Student: What surface of the target does this nanobody cover?

Tutor: The target is a Regulator of ribonuclease activity B domain-containing protein from Pseudomonadota. The binder covers strands, neighbouring loops and part of a helix, where acidic and hydrophobic side chains mingle. All structures and outcomes here are computed rather than measured.

Student: Here is the target: MTPTTHDYDAQRQETFDTFGEADVDLPERAVVDFLFFVEEADANWQAFEAELHTRGFETRREDEGDTLAASIGPILITAEEIWAQERVATEIALRHDFYPDGWELDVEVDDDADGED

And the starting binder: EVQLVESGGGLVKPGGSLRLSCAASGFAVSDYYMAWFRQAPGKEREFVSAIRPSGRSKYVDSVKGRFTISRDNAKNSLYLQMNSLRAEDTAVYYCAAAKGGFIDSERFPYWGQGTLVTVSS

Folding the sequences together gives this model.
């Protein structure tokens, strides 16, 4: 029996498409940030964060808006490994009424160098 | 076929405003990560702002409060409203799109040709 409320196949395809269209040198391993948003003002952010922590994710709330980043890694930077983690985080998010909004590699460490003071 | 065409660049004095547009074809802007990047002379291309399929947006710190990203799904277009412009905002601005997850500036598969913004007295 497959889930009928969230289209995991479409989400997976989006992740695989990102790799198929990116013709760049990717790191072998990196930390990946999976992004989730909430539409309800009364969402229980702490419960979502706590469950993510039990699965090895670190969490960060974005400054402006209703988005939470769930970070994990270093993991292999392949479509299959990213999708595996994305699916885990998405299953948790949907139980807490957070919705997937893609993912980012944590490759902007050089921005911190400009603002390290 | 996917195409992105930027417009709206020009010469503006410090403190002024410009509105950049990006007309998209071949896909629906509401289904894609849409982003603005910029490249100043002699520098690497840098992220400016993005709007995710959900409609949520992200900005680099240096433009927060001054720039607003938006889209118009009926016109299949992406916009960047730039207010309180500064000399350091001078750059070629690029529209970019990705079907899947968002990654850094060099990994978006679709790009426009760029539009030049010059902020000078």
């Amino acid at each position: 029996m497959t889930p009928t409320t969230h289209d995991y196949d479409a989400q997976r395809q989006e992740t695989f498409d990102t790799f198929g269209e990116a013709d760049v040198d990717l790191p072998e391993r990196a930390v990946v940030d999976f992004l989730f948003f909430v539409e309800e003002a009364d969402a229980n952010w702490q419960a979502f964060e706590a469950e993510l922590h039990t699965r090895g994710f670190e969490t960060r709330r974005e400054d402006e808006g209703d988005t939470l980043a769930a970070s994990i890694g270093p993991i292999l930077i392949t479509a299959e490994e990213i999708w595996a983690q994305e699916r885990v985080a998405t299953e948790i998010a949907l139980r807490h009424d957070f919705y997937p909004d893609g993912w980012e590699l944590d490759v902007e460490v050089d921005d911190d160098a400009d603002g390290e003071d | 076929e996917v195409q992105l065409v930027e417009s709206g660049g020009g010469l503006v004095k410090p403190g002024g405003s410009l509105r950049l547009s990006c007309a998209a074809s071949g896909f629906a802007v509401s289904d894609y990560y849409m982003a603005w990047f910029r490249q100043a002379p002699g520098k690497e291309r840098e992220f400016v702002s993005a709007i995710r399929p959900s409609g949520r947006s992200k900005y680099v710190d240096s433009v927060k409060g001054r720039f607003t990203i938006s889209r118009d799904n009926a016109k299949n277009s992406l916009y960047l409203q730039m207010n309180s412009l500064r000399a350091e905002d001078t750059a070629v601005y690029y529209c970019a799109a990705a079907k899947g997850g968002f990654i850094d500036s060099e990994r978006f598969p679709y790009w426009g040709q760029g539009t030049l913004v010059t902020v000078s007295s």

Numbering runs sequentially along each chain, without an antibody scheme. What do I103T and S105P do in the binder's CDR3 loop?

Tutor: Ile103 grazes target Leu105, while Ser105 has no steady partner. Predicted binding is improved, making this the running best. The pose shifts: Thr103 hydrogen-bonds to the target's Val107 backbone, and binder Gly101 forms backbone hydrogen bonds with target Trp103 and Leu105. Pro105 makes no lasting contact but may stiffen the loop.

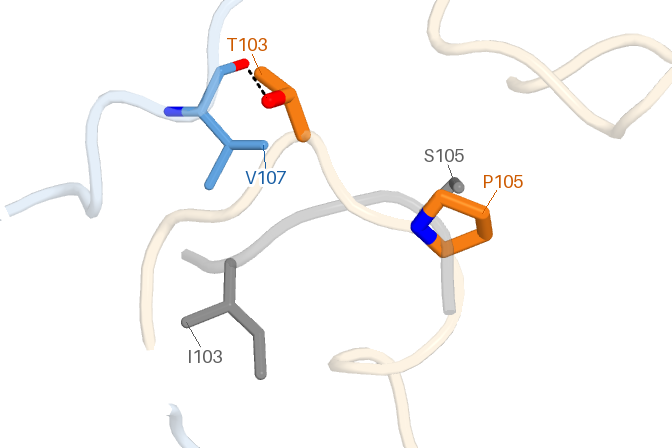
I103T and S105P near target Val107, with the old binder laid onto the new pose, old side chains gray, new ones orange and target residues blue. Only one of the repeated predictions is pictured each time, with dashes for its possible hydrogen bonds; the text goes by what most predictions agree on, which may be fewer bonds.

Student: Building on that, what about G101P and R107L?

Tutor: Gly101 makes those backbone bonds, while Arg107 lies against target Leu26 and Pro27 and hydrogen-bonds to the Asp25 backbone. Computed binding goes down sharply, leaving no reliable pose. Proline lacks an amide hydrogen and could disrupt the backbone pairing, though its effect isn't isolated.

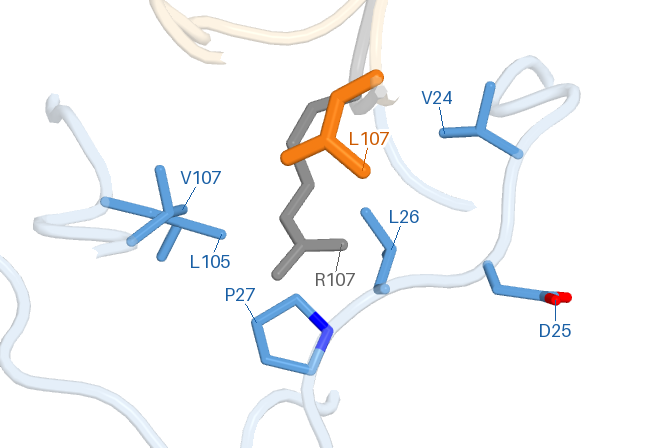
R107L beside target Asp25, Leu26 and Pro27.

Student: And S57H with R107D?

Tutor: Ser57, in CDR2, brushes target Glu62 and Glu64; Arg107 meets the target's Asp25 loop. The pair is strongly disfavored by the calculation, and the binder cannot be placed confidently. Aspartate may be repelled by this acidic surface, but histidine could contribute too.

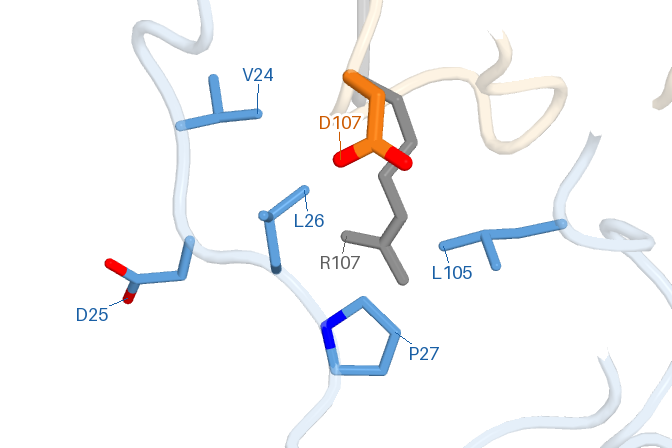
R107D with target Val24, Asp25, Leu26 and Pro27.

Student: What happens with R52K and D104T?

Tutor: Arg52 forms salt bridges with target Glu62 and Glu104 and touches Leu35 and Asp101. Binder Asp104 has no stable contact. Predicted binding is reduced. Lys52 bridges to target Asp101 instead, and Thr104 skims target Val107. Lysine probably cannot span two glutamates as arginine's broad guanidinium group does.

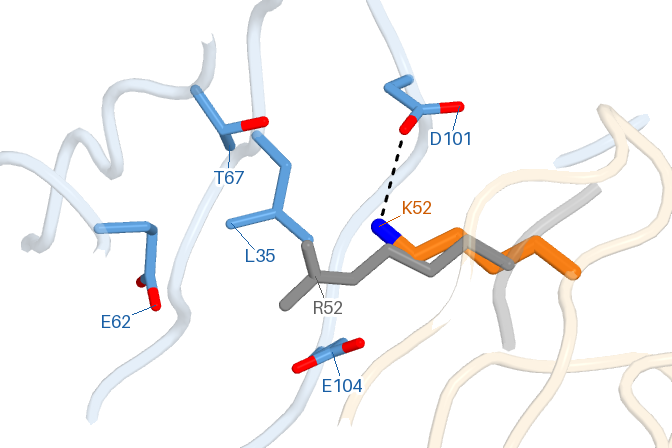
R52K among target Leu35, Glu62, Asp101 and Glu104.

Student: How do K99N and G101W fare?

Tutor: Lys99 rests on target Glu21, with a backbone hydrogen bond, and Gly101 pairs with the target strand. The mutations are predicted to be severely damaging, and no trustworthy pose emerges. Tryptophan may crowd the closely paired backbones, while asparagine removes a positive charge near an acid.

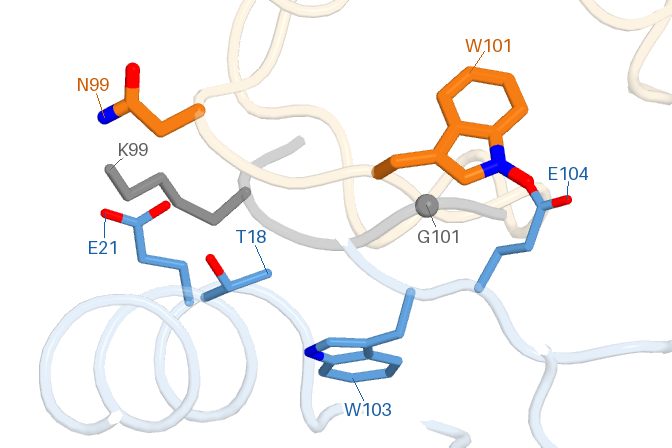
K99N and G101W near target Glu21, Trp103 and Glu104.

Student: What about R52G with R56F?

Tutor: Arg52 holds its two glutamates; Arg56 leans on target Phe37 and bridges to Asp66. Computed binding goes down steeply, without a dependable pose. Neither replacement can form salt bridges, so CDR2 plausibly loses much of its attraction to the acidic patch.

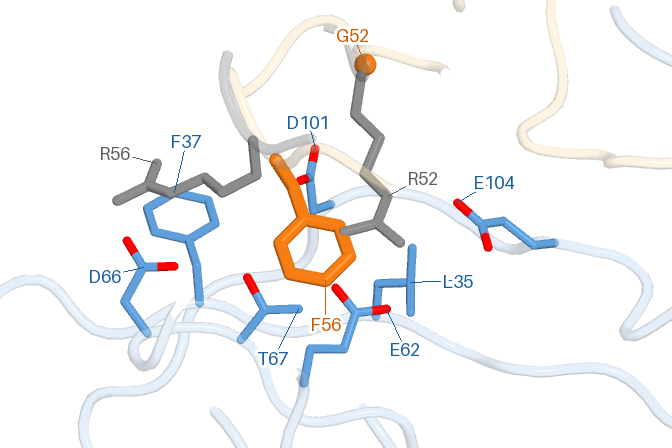
R52G and R56F laid onto the earlier pose, near target Phe37, Glu62, Asp66 and Glu104.

Student: The next round pairs S54R with G100H. What happens?

Tutor: Ser54 touches target Phe37 and hydrogen-bonds to Asp101, while Gly100 just reaches target Thr18. The calculation disfavors the pair. The pose is too uncertain for contacts to explain why, or to show which larger side chain is responsible.

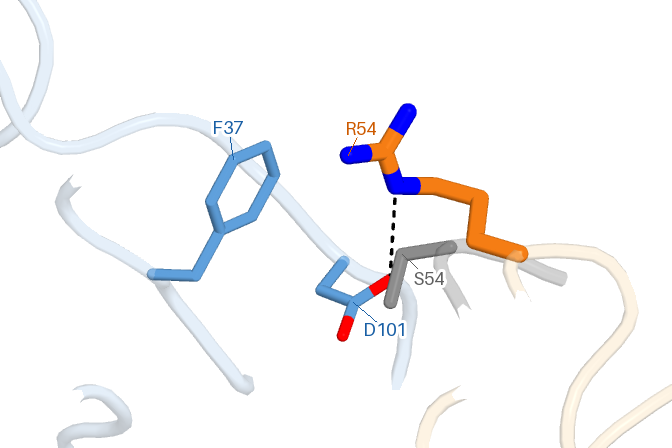
S54R beside target Phe37 and Asp101.

Student: And A98H with R107F?

Tutor: Ala98 lightly contacts target Glu21, and Arg107 still bonds to the target's Asp25 backbone. Predicted binding is reduced. His98 meets target Thr18, and Phe107 meets target Val24 and Leu26. That packing may not repay the loss of Arg107's hydrogen bond and of some contacts made by binder Tyr33 and Ser54.

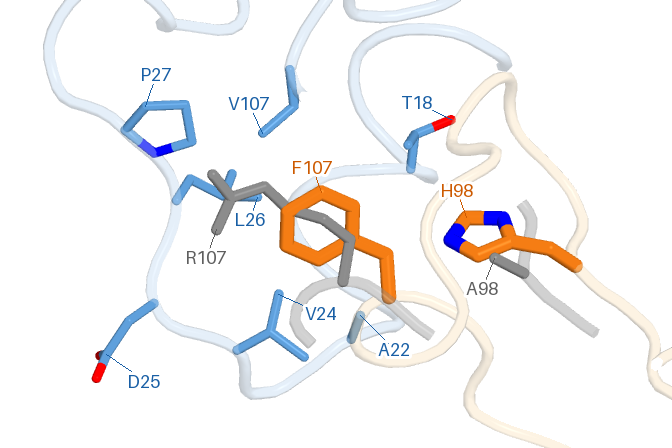
A98H and R107F near target Thr18, Val24 and Leu26.

Student: What do G100I and R107L do?

Tutor: Gly100 offers only its faint touch on target Thr18, while Arg107 sits along target Asp25, Leu26 and Pro27. Computed binding goes up, and this becomes the running best. In a shifted pose, Ile100 nestles among target Thr18, Ala22, Leu26, Trp103 and Leu105, probably burying a hydrophobic patch between helix and strand. Leu107 makes only glancing contacts, and binder Lys99 gains a salt bridge to target Glu21. Since R107L is accommodated here, G101P looks the likelier cause of the earlier drop.

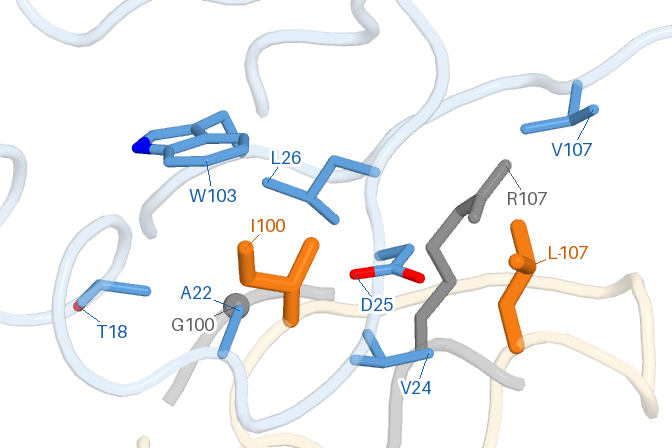
G100I and R107L with target Thr18, Ala22, Leu26 and Trp103.

Student: From there, what about K99L and P109R?

Tutor: Lys99 has that Glu21 bridge, and Pro109 rests against target Asp23. The combination is predicted to be damaging. Leu99 still touches Glu21 but cannot pair with its charge, while Arg109 bridges to Asp23. The new bridge apparently fails to compensate for losing lysine's charge or proline's rigidity.

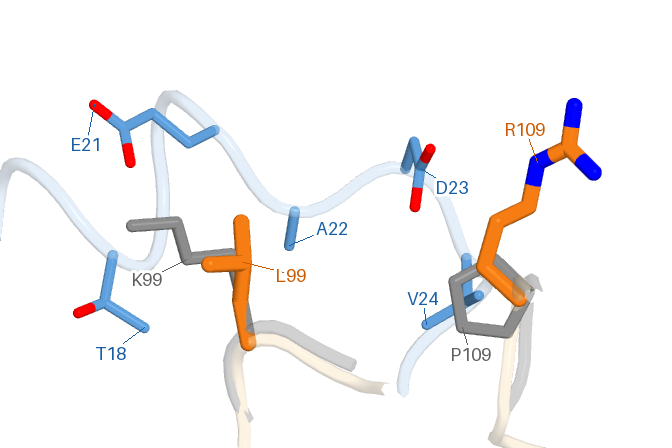
K99L and P109R near target Glu21 and Asp23.

Student: And K99I with I100M?

Tutor: Lys99 pairs with target Glu21, and Ile100 fills the hydrophobic patch. Computed binding goes down. Ile99 contacts target Glu21 and Ala22 without a salt bridge; Met100 reaches target Phe19 but gives up Ala22 and Leu105. Either the missing charge or a poorer fit could matter.

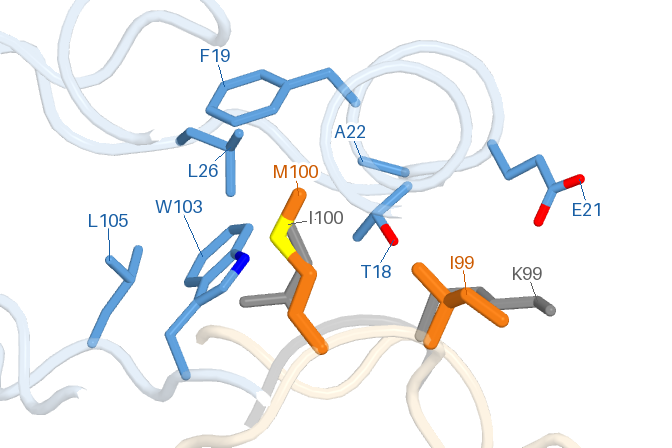
K99I and I100M among target Phe19, Glu21, Ala22 and Leu105.

Student: How about K99P and F108Y?

Tutor: Lys99 again starts from its Glu21 bridge, whereas Phe108 has no consistent target contact. Predicted binding is greatly reduced. Pro99 touches target Ala22, Tyr108 finds no steady partner, and binder Ile100 loses target Leu26. Beyond removing the charge, proline may distort CDR3, although tyrosine could play a part.

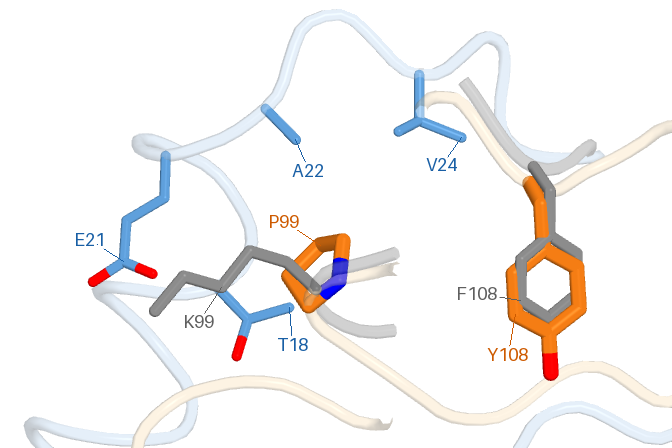
K99P and F108Y near target Glu21, Ala22 and Val24.

Student: What comes of F102I with P109Y?

Tutor: Phe102 lies on target Leu105 and Val107, and Pro109 on target Asp23. This round is disfavored by the calculation. Ile102 only grazes Leu105, while Tyr109 keeps the Asp23 contact. A branched residue beside the paired backbone, or the loss of proline, might unsettle the loop.

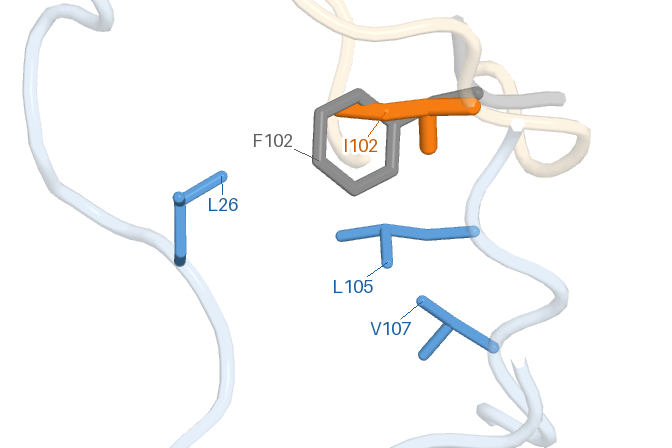
F102I with target Leu26, Leu105 and Val107.

Student: And R56T with F102G?

Tutor: Arg56 contacts target Phe37 and bridges to Asp66; Phe102 covers target Leu105 and Val107. The pair is predicted to be advantageous and joins the running best. Both new residues make only light contacts, but binder Asp104 now meets target Val107, and binder Pro109 meets target Val24. Glycine may let CDR3 settle, though the contacts don't fully explain the gain.

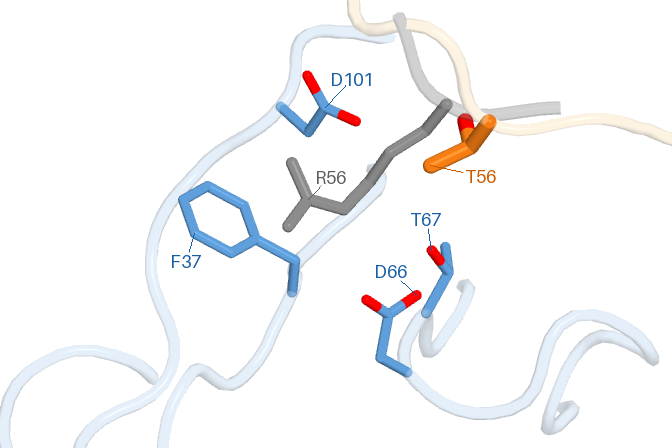
R56T near target Phe37, Asp66, Thr67 and Asp101.

Student: On that design, what do S57T and L107F do?

Tutor: Ser57 skims target Glu62, and Leu107 sits against target Leu105. Predicted binding is reduced. Thr57 hydrogen-bonds to target Glu64, and Phe107 adds target Pro27 while keeping Leu105. These added contacts leave the decline unexplained.

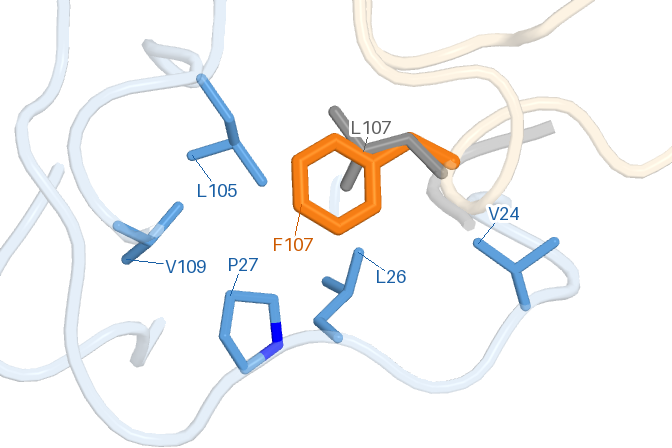
L107F among target Val24, Leu26, Pro27 and Leu105.

Student: What about S54R with Y110R?

Tutor: Ser54 hydrogen-bonds to target Asp101, and Tyr110 to target Asp23. The calculation favors the pair, which is carried forward. Each arginine forms a salt bridge with the corresponding aspartate, probably suiting the acidic surface better. S54R was disfavored alongside G100H, so its partner mutation or the surrounding design seems to matter.

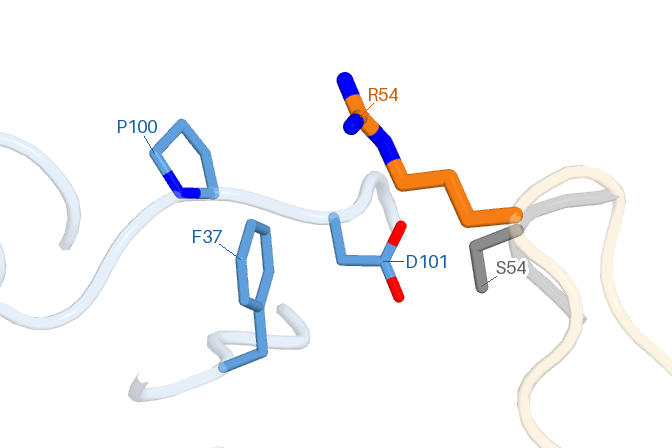
S54R beside target Phe37, Pro100 and Asp101.

Student: Which design ranks best overall?

Tutor: The one carrying S54R, R56T, G100I, F102G, I103T, S105P, R107L and Y110R. Its predicted binding is greatly improved over the start, and its interface is confidently modelled.

Its sequence is: EVQLVESGGGLVKPGGSLRLSCAASGFAVSDYYMAWFRQAPGKEREFVSAIRPRGTSKYVDSVKGRFTISRDNAKNSLYLQMNSLRAEDTAVYYCAAAKIGGTDPELFPRWGQGTLVTVSS

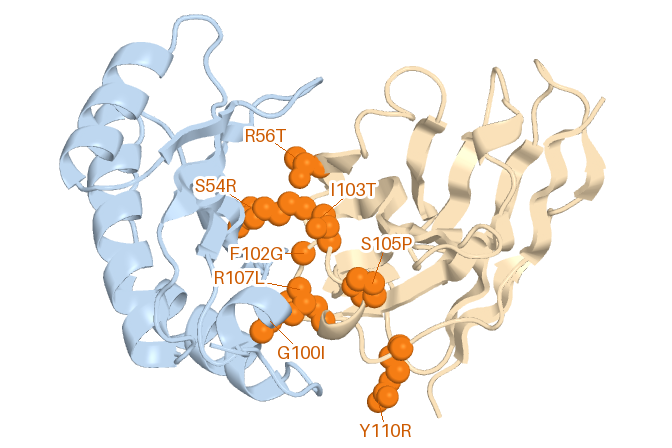
The final complex, with the target pale blue, the binder pale orange and side chains that differ from the start as orange spheres.

Student: So what does this target want from a binder?

Tutor: The predictions favor a hydrophobic anchor and backbone pairing, flanked by positive charges. Binder Ile100 fills the patch around target Leu26 and Trp103, and binder Gly101 pairs with the backbone of target Leu105. Binder Leu107 and Pro109 add packing, and a small glycine is accommodated at 102.

For the charges, binder Arg52 bridges to target Glu62 and Glu104. The binder's Arg54, Lys58, Lys64, Lys99 and Arg110 pair with target Asp101, Glu104, Asp63, Glu21 and Asp23, respectively. Not every bridge is needed, since binder Arg56 can give way to threonine.

The predictions disfavor variants that replace binder Arg52, Lys99 or Pro109, put proline or tryptophan at 101, or put aspartate or phenylalanine at 107. Because the mutations come in pairs, each single-position preference remains an inference.